Q: The target is the Obg domain of the GTPase Obg from Prochlorococcus marinus: MQFIDQANIILKAGKGGNGIVSFRREKFVPAGGPSGGNGGKGGSIILVADNNLQTLLDFKFNREIFAKDGFKGGPNKRSGASGENTILKVPCGTEVRDVHTGIILGDLTIDKQSLTIAHGGRGGHGNAYYLSNQNRAPESFTEGQEGEIWEVQLELKLL

The starting nanobody, numbered sequentially like the target, is: QVQLQESGGGLVQAGGSLRLSCAASGTIFRLYTMGWYRQAPGKERELVASIGSDGSTNYADSVKGRFTISRDNAKNTVYLQMNSLKPEDTAVYYCAVLRGSSNIDNARDTYWGQGTQVTVSS

Predicted complex (target, then binder):
């Protein structure tokens, strides 16, 4: 039986999806209205306490954890889908600490308690977002925002 | 612990070029967004360029078209190629490791190198 009470892992949340530039095609109109949608949010990394776990062994061999990126926006103001969150189950009594600063990010003490460590990036804006009286045919968009990255130590505090 | 070592700074005449390098250790370099910042005397430190883990780049307006950021993940190194240098580019240039930008406000959990001086003479 192998008991692991500490593990260092890296958590990288998903990037937001890009916005797009799109215009509606309209008969007899030289340029249709802007219709590019926003990108979706990147997936977050969420730790969840689980009463049935007693060791951090799973993290000895799986030390780089990712969530999915958000999807780009679509035409007709369609927002991109959000990226899927990644759920990591840890034993109750697990403390989460930033390895670079030593600051405690949280403590998971109660079964099913959850803690979001790495937040997914915000989706970018499509050109439809930039419509204004001063700009009736915007060609601007933004990229999705990077998700957070955290290097953390998990420590199981058993009494 | 993250460690960043800048090199390639120096004195150059206006219109000249320099290439800055920053070697990183103590972290999984390929997963991070890397950035170059600069600070002129009496001014706040400002972002010059950044490059994400996916290779996406961002530049300050003042350097677009003149500076190019790149990375070599095999060497854990980020570069800043600086062309058409102007006296206004004179500053200490800092390499940075960025954690992303979600709800950490404008505070950046950023690891900095010691900096390298770039001086552009007229």
């Amino acid at each position: 039986m192998q008991f692991i009470d500490q593990a260092n892992i890296i958590l990288k949340a998903g990037k937001g999806g890009n916005g797009i530039v799109s215009f509606r095609r309209e008969k007899f109109v030289p340029a249709g209205g802007p219709s590019g949608g926003n990108g979706g949010k990147g997936g977050s990394i969420i730790l969840v306490a689980d009463n049935n776990l007693q060791t951090l062994l799973d993290f000895k061999f799986n030390r780089e954890i990712f969530a999915k990126d958000g999807f780009k926006g679509g035409p007709n103001k369609r927002s991109g889908a959000s990226g899927e969150n990644t759920i990591l189950k840890v034993p109750c009594g697990t403390e989460v600490r930033d390895v670079h600063t030593g600051i405690i990010l949280g403590d998971l003490t109660i079964d099913k308690q959850s803690l979001t460590i790495a937040h997914g990036g915000r989706g970018g804006h499509g050109n439809a977002y930039y419509l204004s009286n001063q700009n009736r045919a915007p060609e601007s968009f933004t990229e999705g925002q990077e998700g957070e990255i955290w290097e953390v130590q998990l420590e199981l505090k058993l009494l | 612990q993250v460690q960043l070592q800048e090199s390639g700074g120096g004195l150059v005449q206006a219109g000249g070029s320099l290439r800055l390098s920053c070697a990183a250790s103590g972290t999984i370099f390929r997963l991070y967004t890397m950035g170059w910042y600069r600070q002129a005397p009496g001014k706040e430190r400002e972002l010059v360029a950044s490059i994400g883990s996916d290779g996406s780049t961002n530049y300050a307006d003042s350097v677009k078209g003149r500076f190019t950021i790149s990375r070599d993940n095999a060497k854990n190194t980020v570069y800043l190629q600086m062309n058409s240098l102007k006296p206004e580019d004179t500053a200490v240039y800092y390499c940075a490791v960025l954690r992303g930008s979600s709800n950490i406000d404008n505070a950046r959990d950023t690891y900095w190198g010691q900096g390298t001086q770039v001086t552009v003479s007229s």

A: All structures and binding effects here are computed, not measured.

Q: What does I28V+R99H do to the nanobody?

A: It improves predicted binding and becomes the reference. In CDR1, Val28 packs on target Ile10 as isoleucine did. In CDR3, His99 stays against target Trp150 but loses arginine's salt bridge to Asp98. The backbone hydrogen bond to target Ile149 passes to binder Gly100, and Ser101 gains a bond to target Glu148, which may compensate.

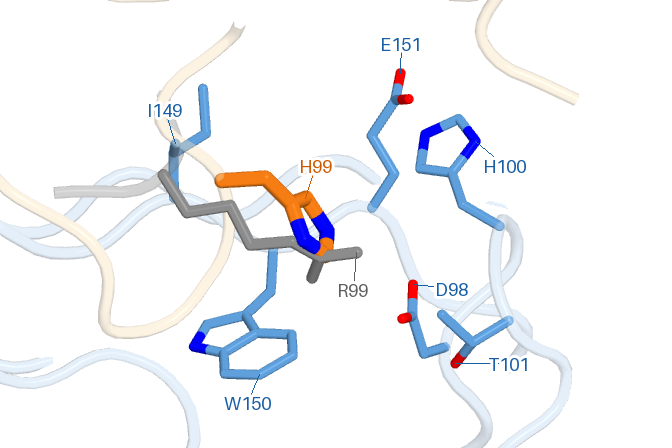
R99H near target Asp98, Ile149 and Trp150, with the old side chain gray, the new orange and target residues blue. Throughout, dashed lines are the polar contacts of just the one model drawn; only those that persist from model to model count as bonds in the text.

Q: And Y32L+S101V?

A: Computed binding goes down sharply. CDR1's Tyr32 packed on target Ile10, Ile149 and Glu151 and hydrogen-bonded to Glu151; leucine, lacking the ring and hydroxyl, only grazes Ile149. Val101 trades serine's bond to target Glu148 for packing and a backbone bond to Ile149. The binder shifts, losing its salt bridge to target Lys15.

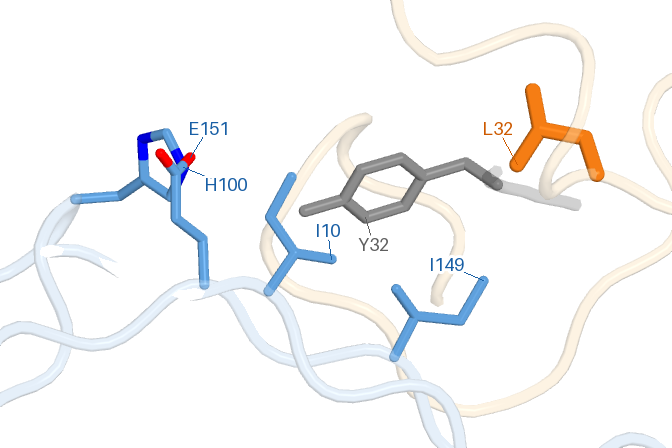
Y32L with target Ile10, Ile149 and Glu151.

Q: How does G26L+G100D+S101D+D105F fare?

A: It is a far poorer predicted binder, with no reliable placement on the target. Gly100 and Ser101 bonded to target Ile149 and Glu148, so aspartates there may be repelled by this acidic stretch. The variant also enlarges the peripheral Gly26 and removes Asp105's salt bridge, leaving the cause uncertain.

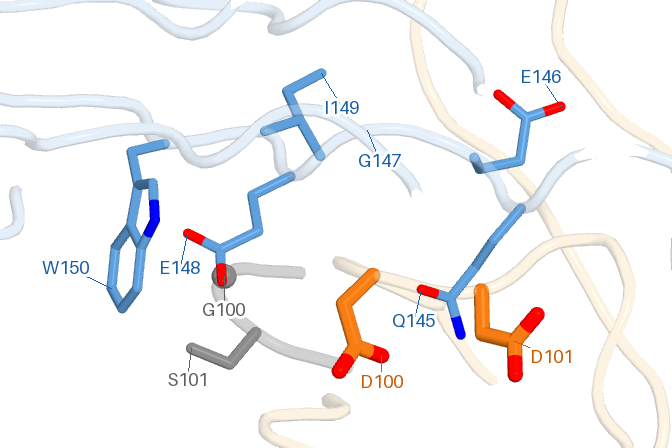
G100D and S101D, overlaid on the reference pose, near target Glu146, Glu148 and Ile149.

Q: What about L31Y+L98M?

A: This is predicted to be very damaging, and no dependable complex emerges. CDR1's Leu31 packed on target Ile10 and Phe66, with a backbone bond to Lys12, while CDR3's Leu98 only brushed target Ile149. Tyrosine may suit that greasy patch less well, but methionine could also contribute.

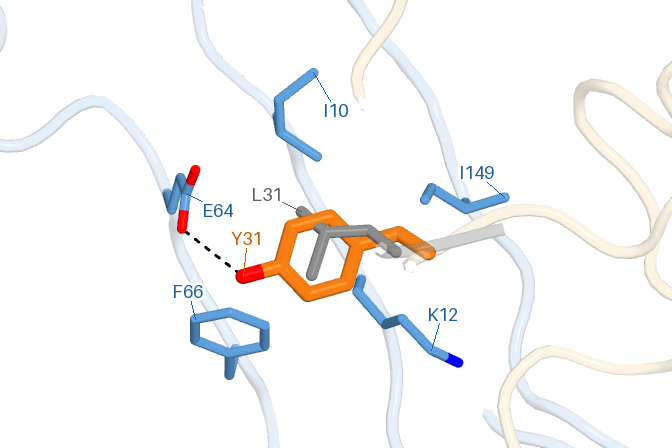
L31Y with target Ile10, Lys12 and Phe66.

Q: What happens with D54S+S101P+D109H+T110A?

A: Computed binding goes up, and this becomes the reference. CDR2's Asp54 formed a salt bridge with target Lys15 but sat near the like-charged Glu146. Neutral Ser54 packs on Lys15 and hydrogen-bonds to Glu146, while binder Ser53 and Ser56 gain bonds to target Glu146 and Glu143. Relieved repulsion is a plausible explanation, though untested alone. Pro101 gives up the bond to target Glu148 and rests on Gln145; His109 and Ala110 make no lasting contact.

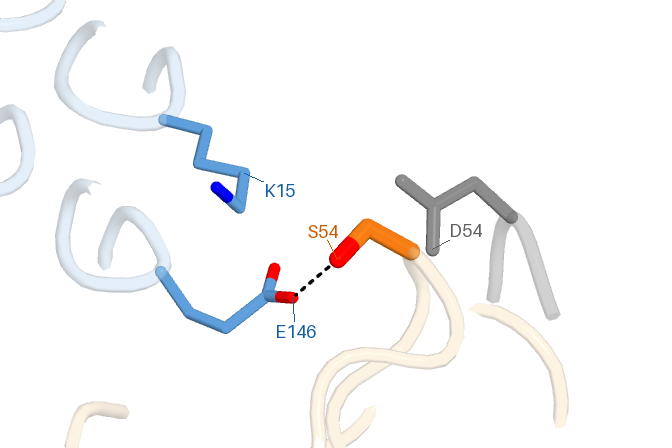
D54S with target Lys15 and Glu146.

Q: What comes of T27S+R30H+L31I+S53D?

A: It is far inferior by the score, without a trustworthy pose. Histidine is unlikely to sustain Arg30's salt bridge to target Glu64, and Asp53 puts a negative charge where serine bonded to target Glu146. Thr27's bond to target Glu151 and Leu31's packing may suffer too.

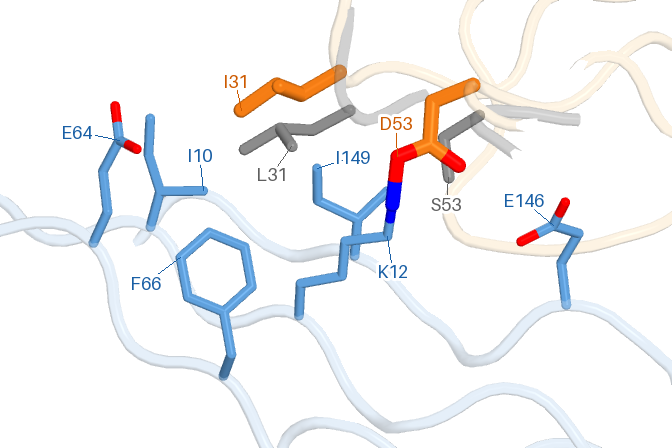
L31I and S53D with target Phe66, Glu146 and Ile149.

Q: And G26A+L31H?

A: The pair is predicted to impair binding greatly. His31 still packs on target Phe66 and Ile149, but its polar ring probably suits them less than leucine does. Ala26 loses glycine's faint touch on target His100, and target Glu151 loses Thr27's hydrogen bond and Tyr32's packing.

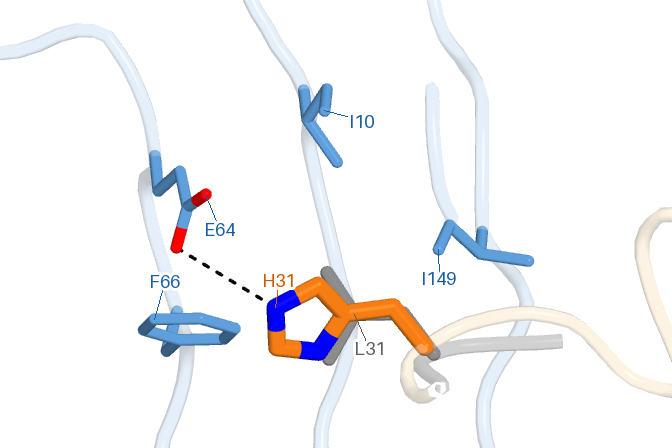
L31H with target Ile10, Phe66 and Ile149.

Q: How about Y32G+H99W+P101F+Y111I?

A: Computed binding falls steeply. Gly32 gives up tyrosine's hold on target Glu151 and scarcely reaches Ile149. Trp99 packs widely, from target His100 to Glu151, but lacks the hydrogen bonds His99 makes to Ile149's backbone in the reference. Ile111 loses tyrosine's bond to target Asp98 and packing on His100, while Phe101 lies on target Glu148. Added bulk apparently cannot replace these specific contacts.

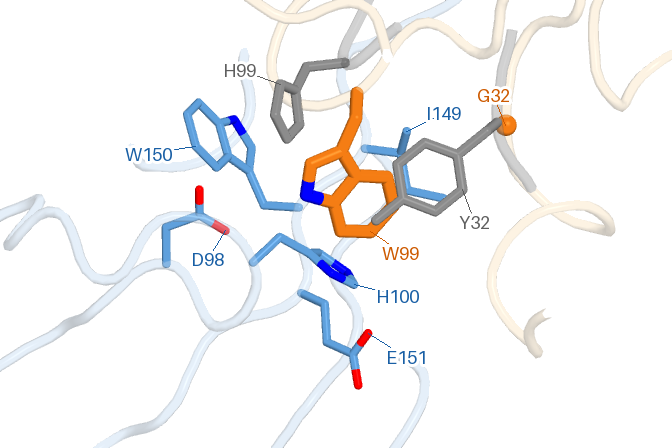
H99W and Y32G with target Ile149, Trp150 and Glu151.

Q: What does L31Y+S53N give?

A: A poorer predicted binder. Tyr31 keeps leucine's packing on target Phe66 and Ile149 and adds Ile10, so touching more residues need not help. Asn53 bonds to target Glu146 through its backbone, where serine used its hydroxyl. Either mutation could be responsible.

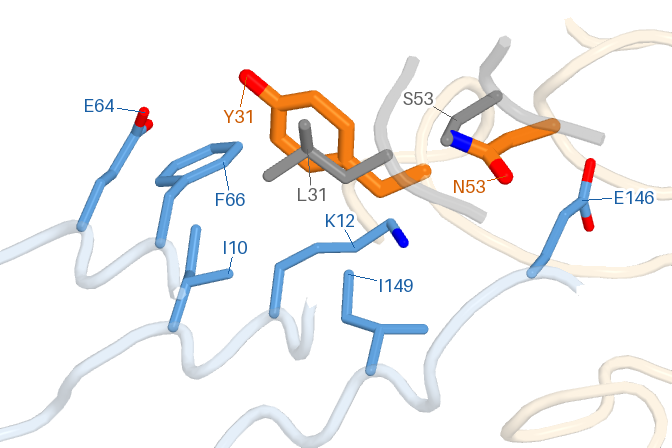
L31Y and S53N with target Ile10, Phe66 and Glu146.

Q: And L31V+Y111W?

A: This is predicted to be highly damaging. The shorter Val31 contacts target Ile10, Lys12 and Phe66 but leaves Ile149. Trp111 still packs on target His100, yet has no hydroxyl and loses the bond to Asp98. Binder Ser53 also lets go of target Glu146.

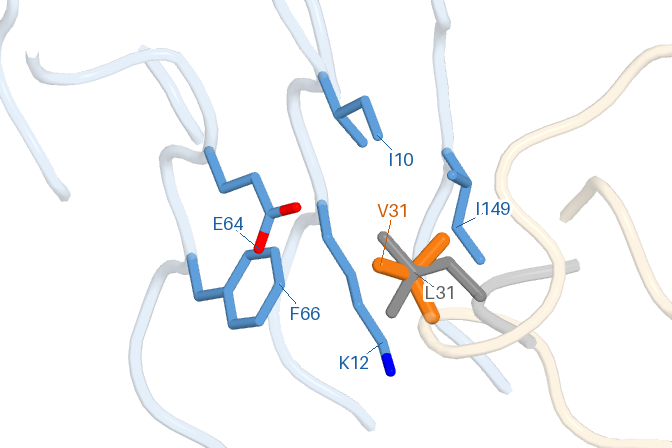
L31V with target Ile10, Phe66 and Ile149.

Q: What about G26A+L31V+G52A+S56A?

A: Computed binding drops heavily, and the binder finds no convincing position. Ala56 cannot make serine's bond to target Glu143, and Val31 shortens a packing side chain. The glycines only skimmed target His100 and Glu146, but alanines might constrain their loops.

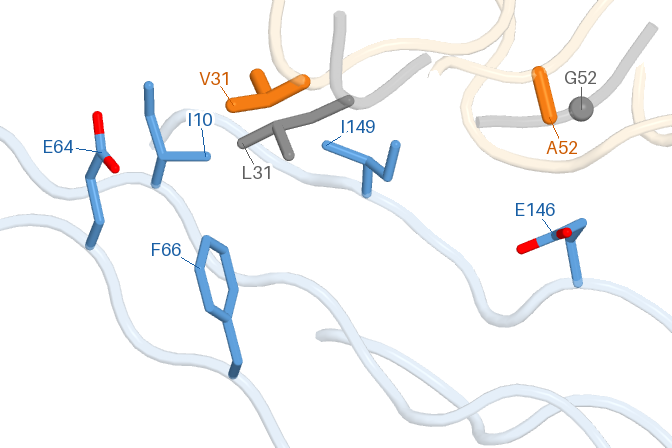
L31V and G52A with target Phe66, Glu146 and Ile149.

Q: How does V28K+R30Y+L31I+S56K do?

A: It is a much poorer predicted binder. Lys28 keeps packing on target Ile10 and takes over the Glu64 salt bridge that Tyr30 cannot make. Ile31 exchanges target Phe66 for Ile10. Lys56 hardly reaches target Glu143, and binder Ser53 and Ser54 lose bonds to Glu146, suggesting a loosened CDR2.

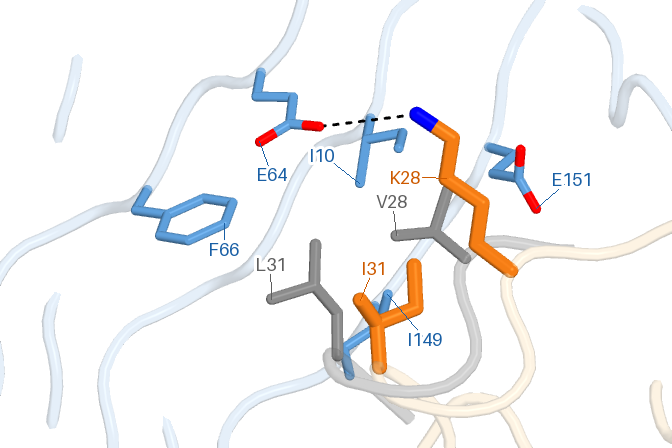
L31I and V28K with target Ile10, Glu64 and Phe66.

Q: And S102A+I104V?

A: These are predicted to be advantageous, and the variant becomes the reference. Neither CDR3 position steadily touches the target, before or after. Binder Val28 gains packing on target Glu151 while Thr27 loses its bond there; the contacts do not really explain the gain.

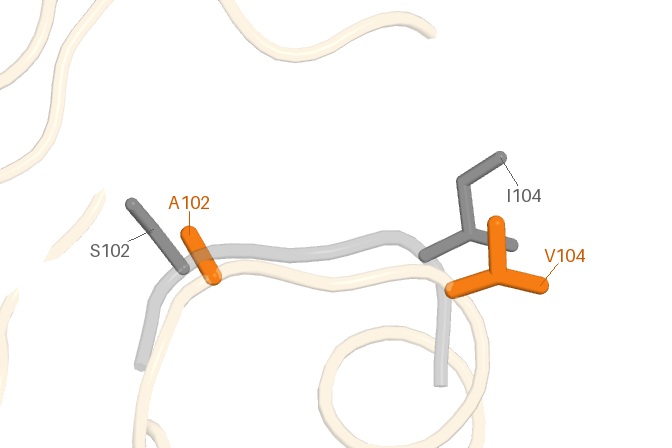
S102A and I104V, with no target residue close enough to draw.

Q: What follows from T27D+Y32R+G52R+S53G?

A: It is far inferior by the score, and no credible pose forms. It removes Tyr32's ring and Ser53's hydroxyl, which engaged target Glu151 and Glu146. Asp27 may repel target Glu151, and Arg52 may be too bulky for a glycine site, despite the nearby acidic residues.

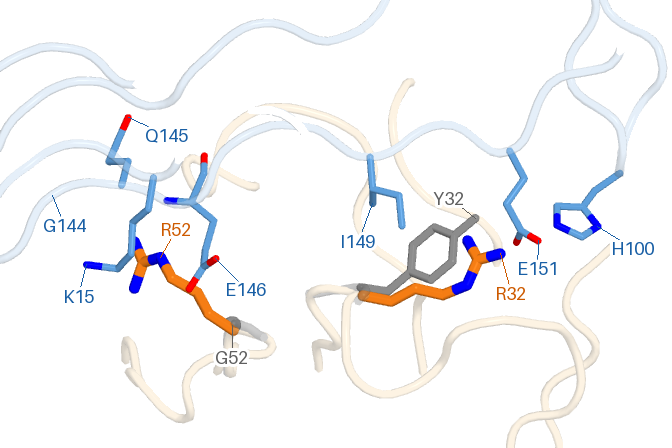
Y32R and G52R, overlaid on the reference pose, near target Glu146, Ile149 and Glu151.

Q: And L31V+T33N?

A: Computed binding goes down a long way. Val31 retains target Ile149 but loses Phe66, again failing to span both as leucine does. Asn33 packs on target Glu146, which threonine only brushed, with no net benefit.

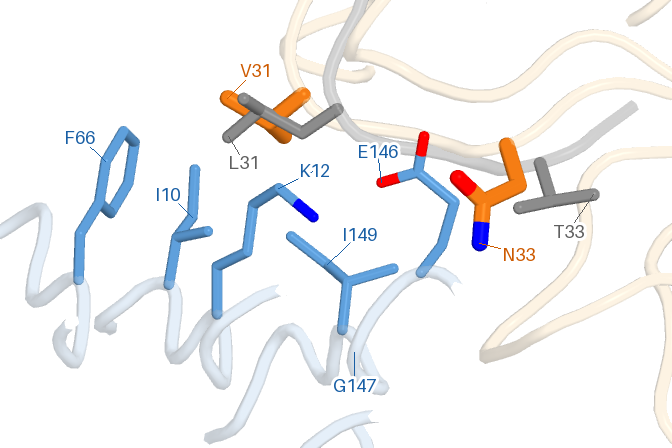
L31V and T33N with target Phe66, Glu146 and Ile149.

Q: What about Y32L+S56R?

A: The pair is predicted to impair binding severely. Arg56 replaces serine's hydrogen bond to target Glu143 with a salt bridge and bonds to Gly144's backbone. But Leu32 loses target Glu151, the binder shifts, and Ser53 releases target Glu146. The earlier Y32L variant also shifted, which points toward the missing tyrosine.

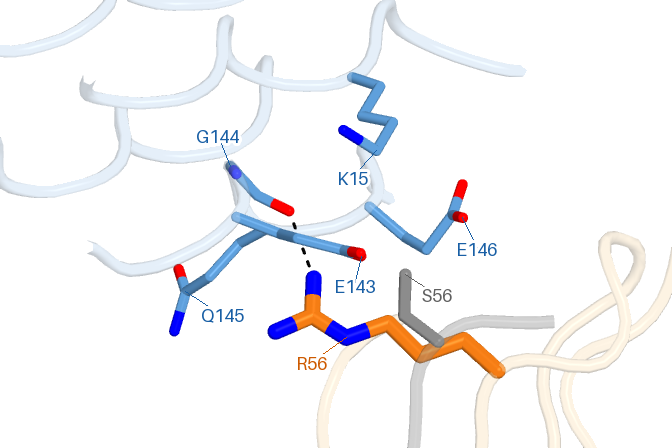
S56R with target Glu143 and Gly144.

Q: How does L31D+Y32V turn out?

A: It is a far poorer predicted binder, with no reliable arrangement. Asp31 brings charge to the hydrophobic spot between target Phe66 and Ile149, probably at a cost, and Val32 cannot supply tyrosine's bond to target Glu151.

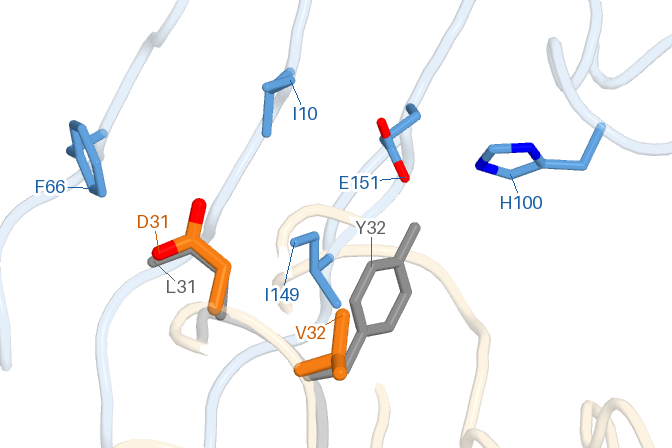
Y32V and L31D, overlaid on the reference pose, near target Phe66, Ile149 and Glu151.

Q: And V28T+H99R?

A: Computed binding goes down. The more polar Thr28 keeps target Ile10 but loses Glu151. Arg99 regains its salt bridge to target Asp98 and keeps Trp150 and the backbone pairing with Ile149, but histidine's side-chain bond to Ile149 goes. Binder Tyr111 loses its bond to target Asp98, perhaps displaced by arginine, and framework Val2 leaves target His100.

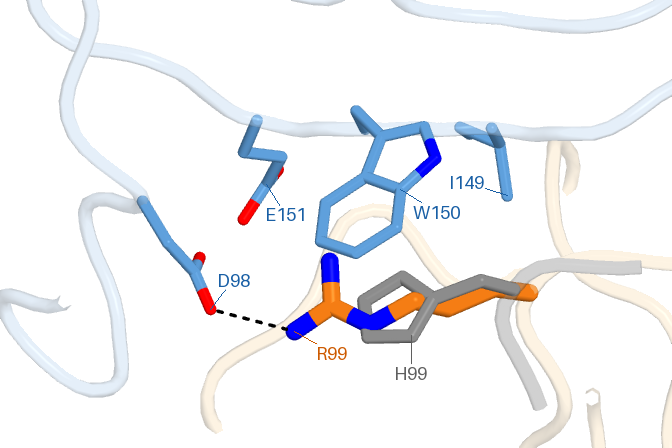
H99R with target Asp98, Ile149 and Trp150.

Q: Which design is best overall?

A: The one carrying I28V+D54S+R99H+S101P+S102A+I104V+D109H+T110A, a far better predicted binder than the start, with a confidently modelled interface: QVQLQESGGGLVQAGGSLRLSCAASGTVFRLYTMGWYRQAPGKERELVASIGSSGSTNYADSVKGRFTISRDNAKNTVYLQMNSLKPEDTAVYYCAVLHGPANVDNARHAYWGQGTQVTVSS

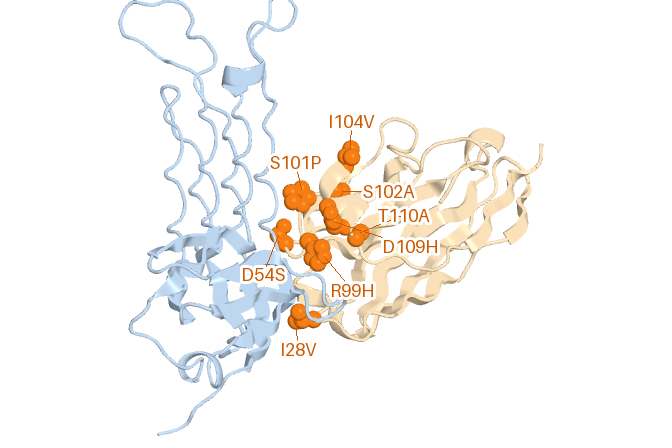
The final complex, target pale blue and binder pale orange, with side chains that differ from the start as orange spheres.

Q: What does this target want from a binder?

A: The predictions favor a hydrophobic CDR1 center: Val28 on target Ile10, Leu31 spanning Phe66 and Ile149, and Tyr32 packing on Ile149 and bonding to Glu151. Beside it, binder Arg30 pairs with target Glu64. In CDR2 they favor small, neutral hydrogen-bond donors, with serines 53, 54 and 56 facing target Glu146 and Glu143. In CDR3, His99 bonds to target Ile149's backbone and packs on Trp150, Pro101 rests on target Gln145, and Tyr111 engages target Asp98 and His100.

They disfavor replacing Leu31, Tyr32 or Tyr111, placing acidic side chains near the target's glutamates, and crowding CDR2 with long basic ones. Since mutations always came in groups, these preferences are inferences, best supported at binder positions 31 and 32.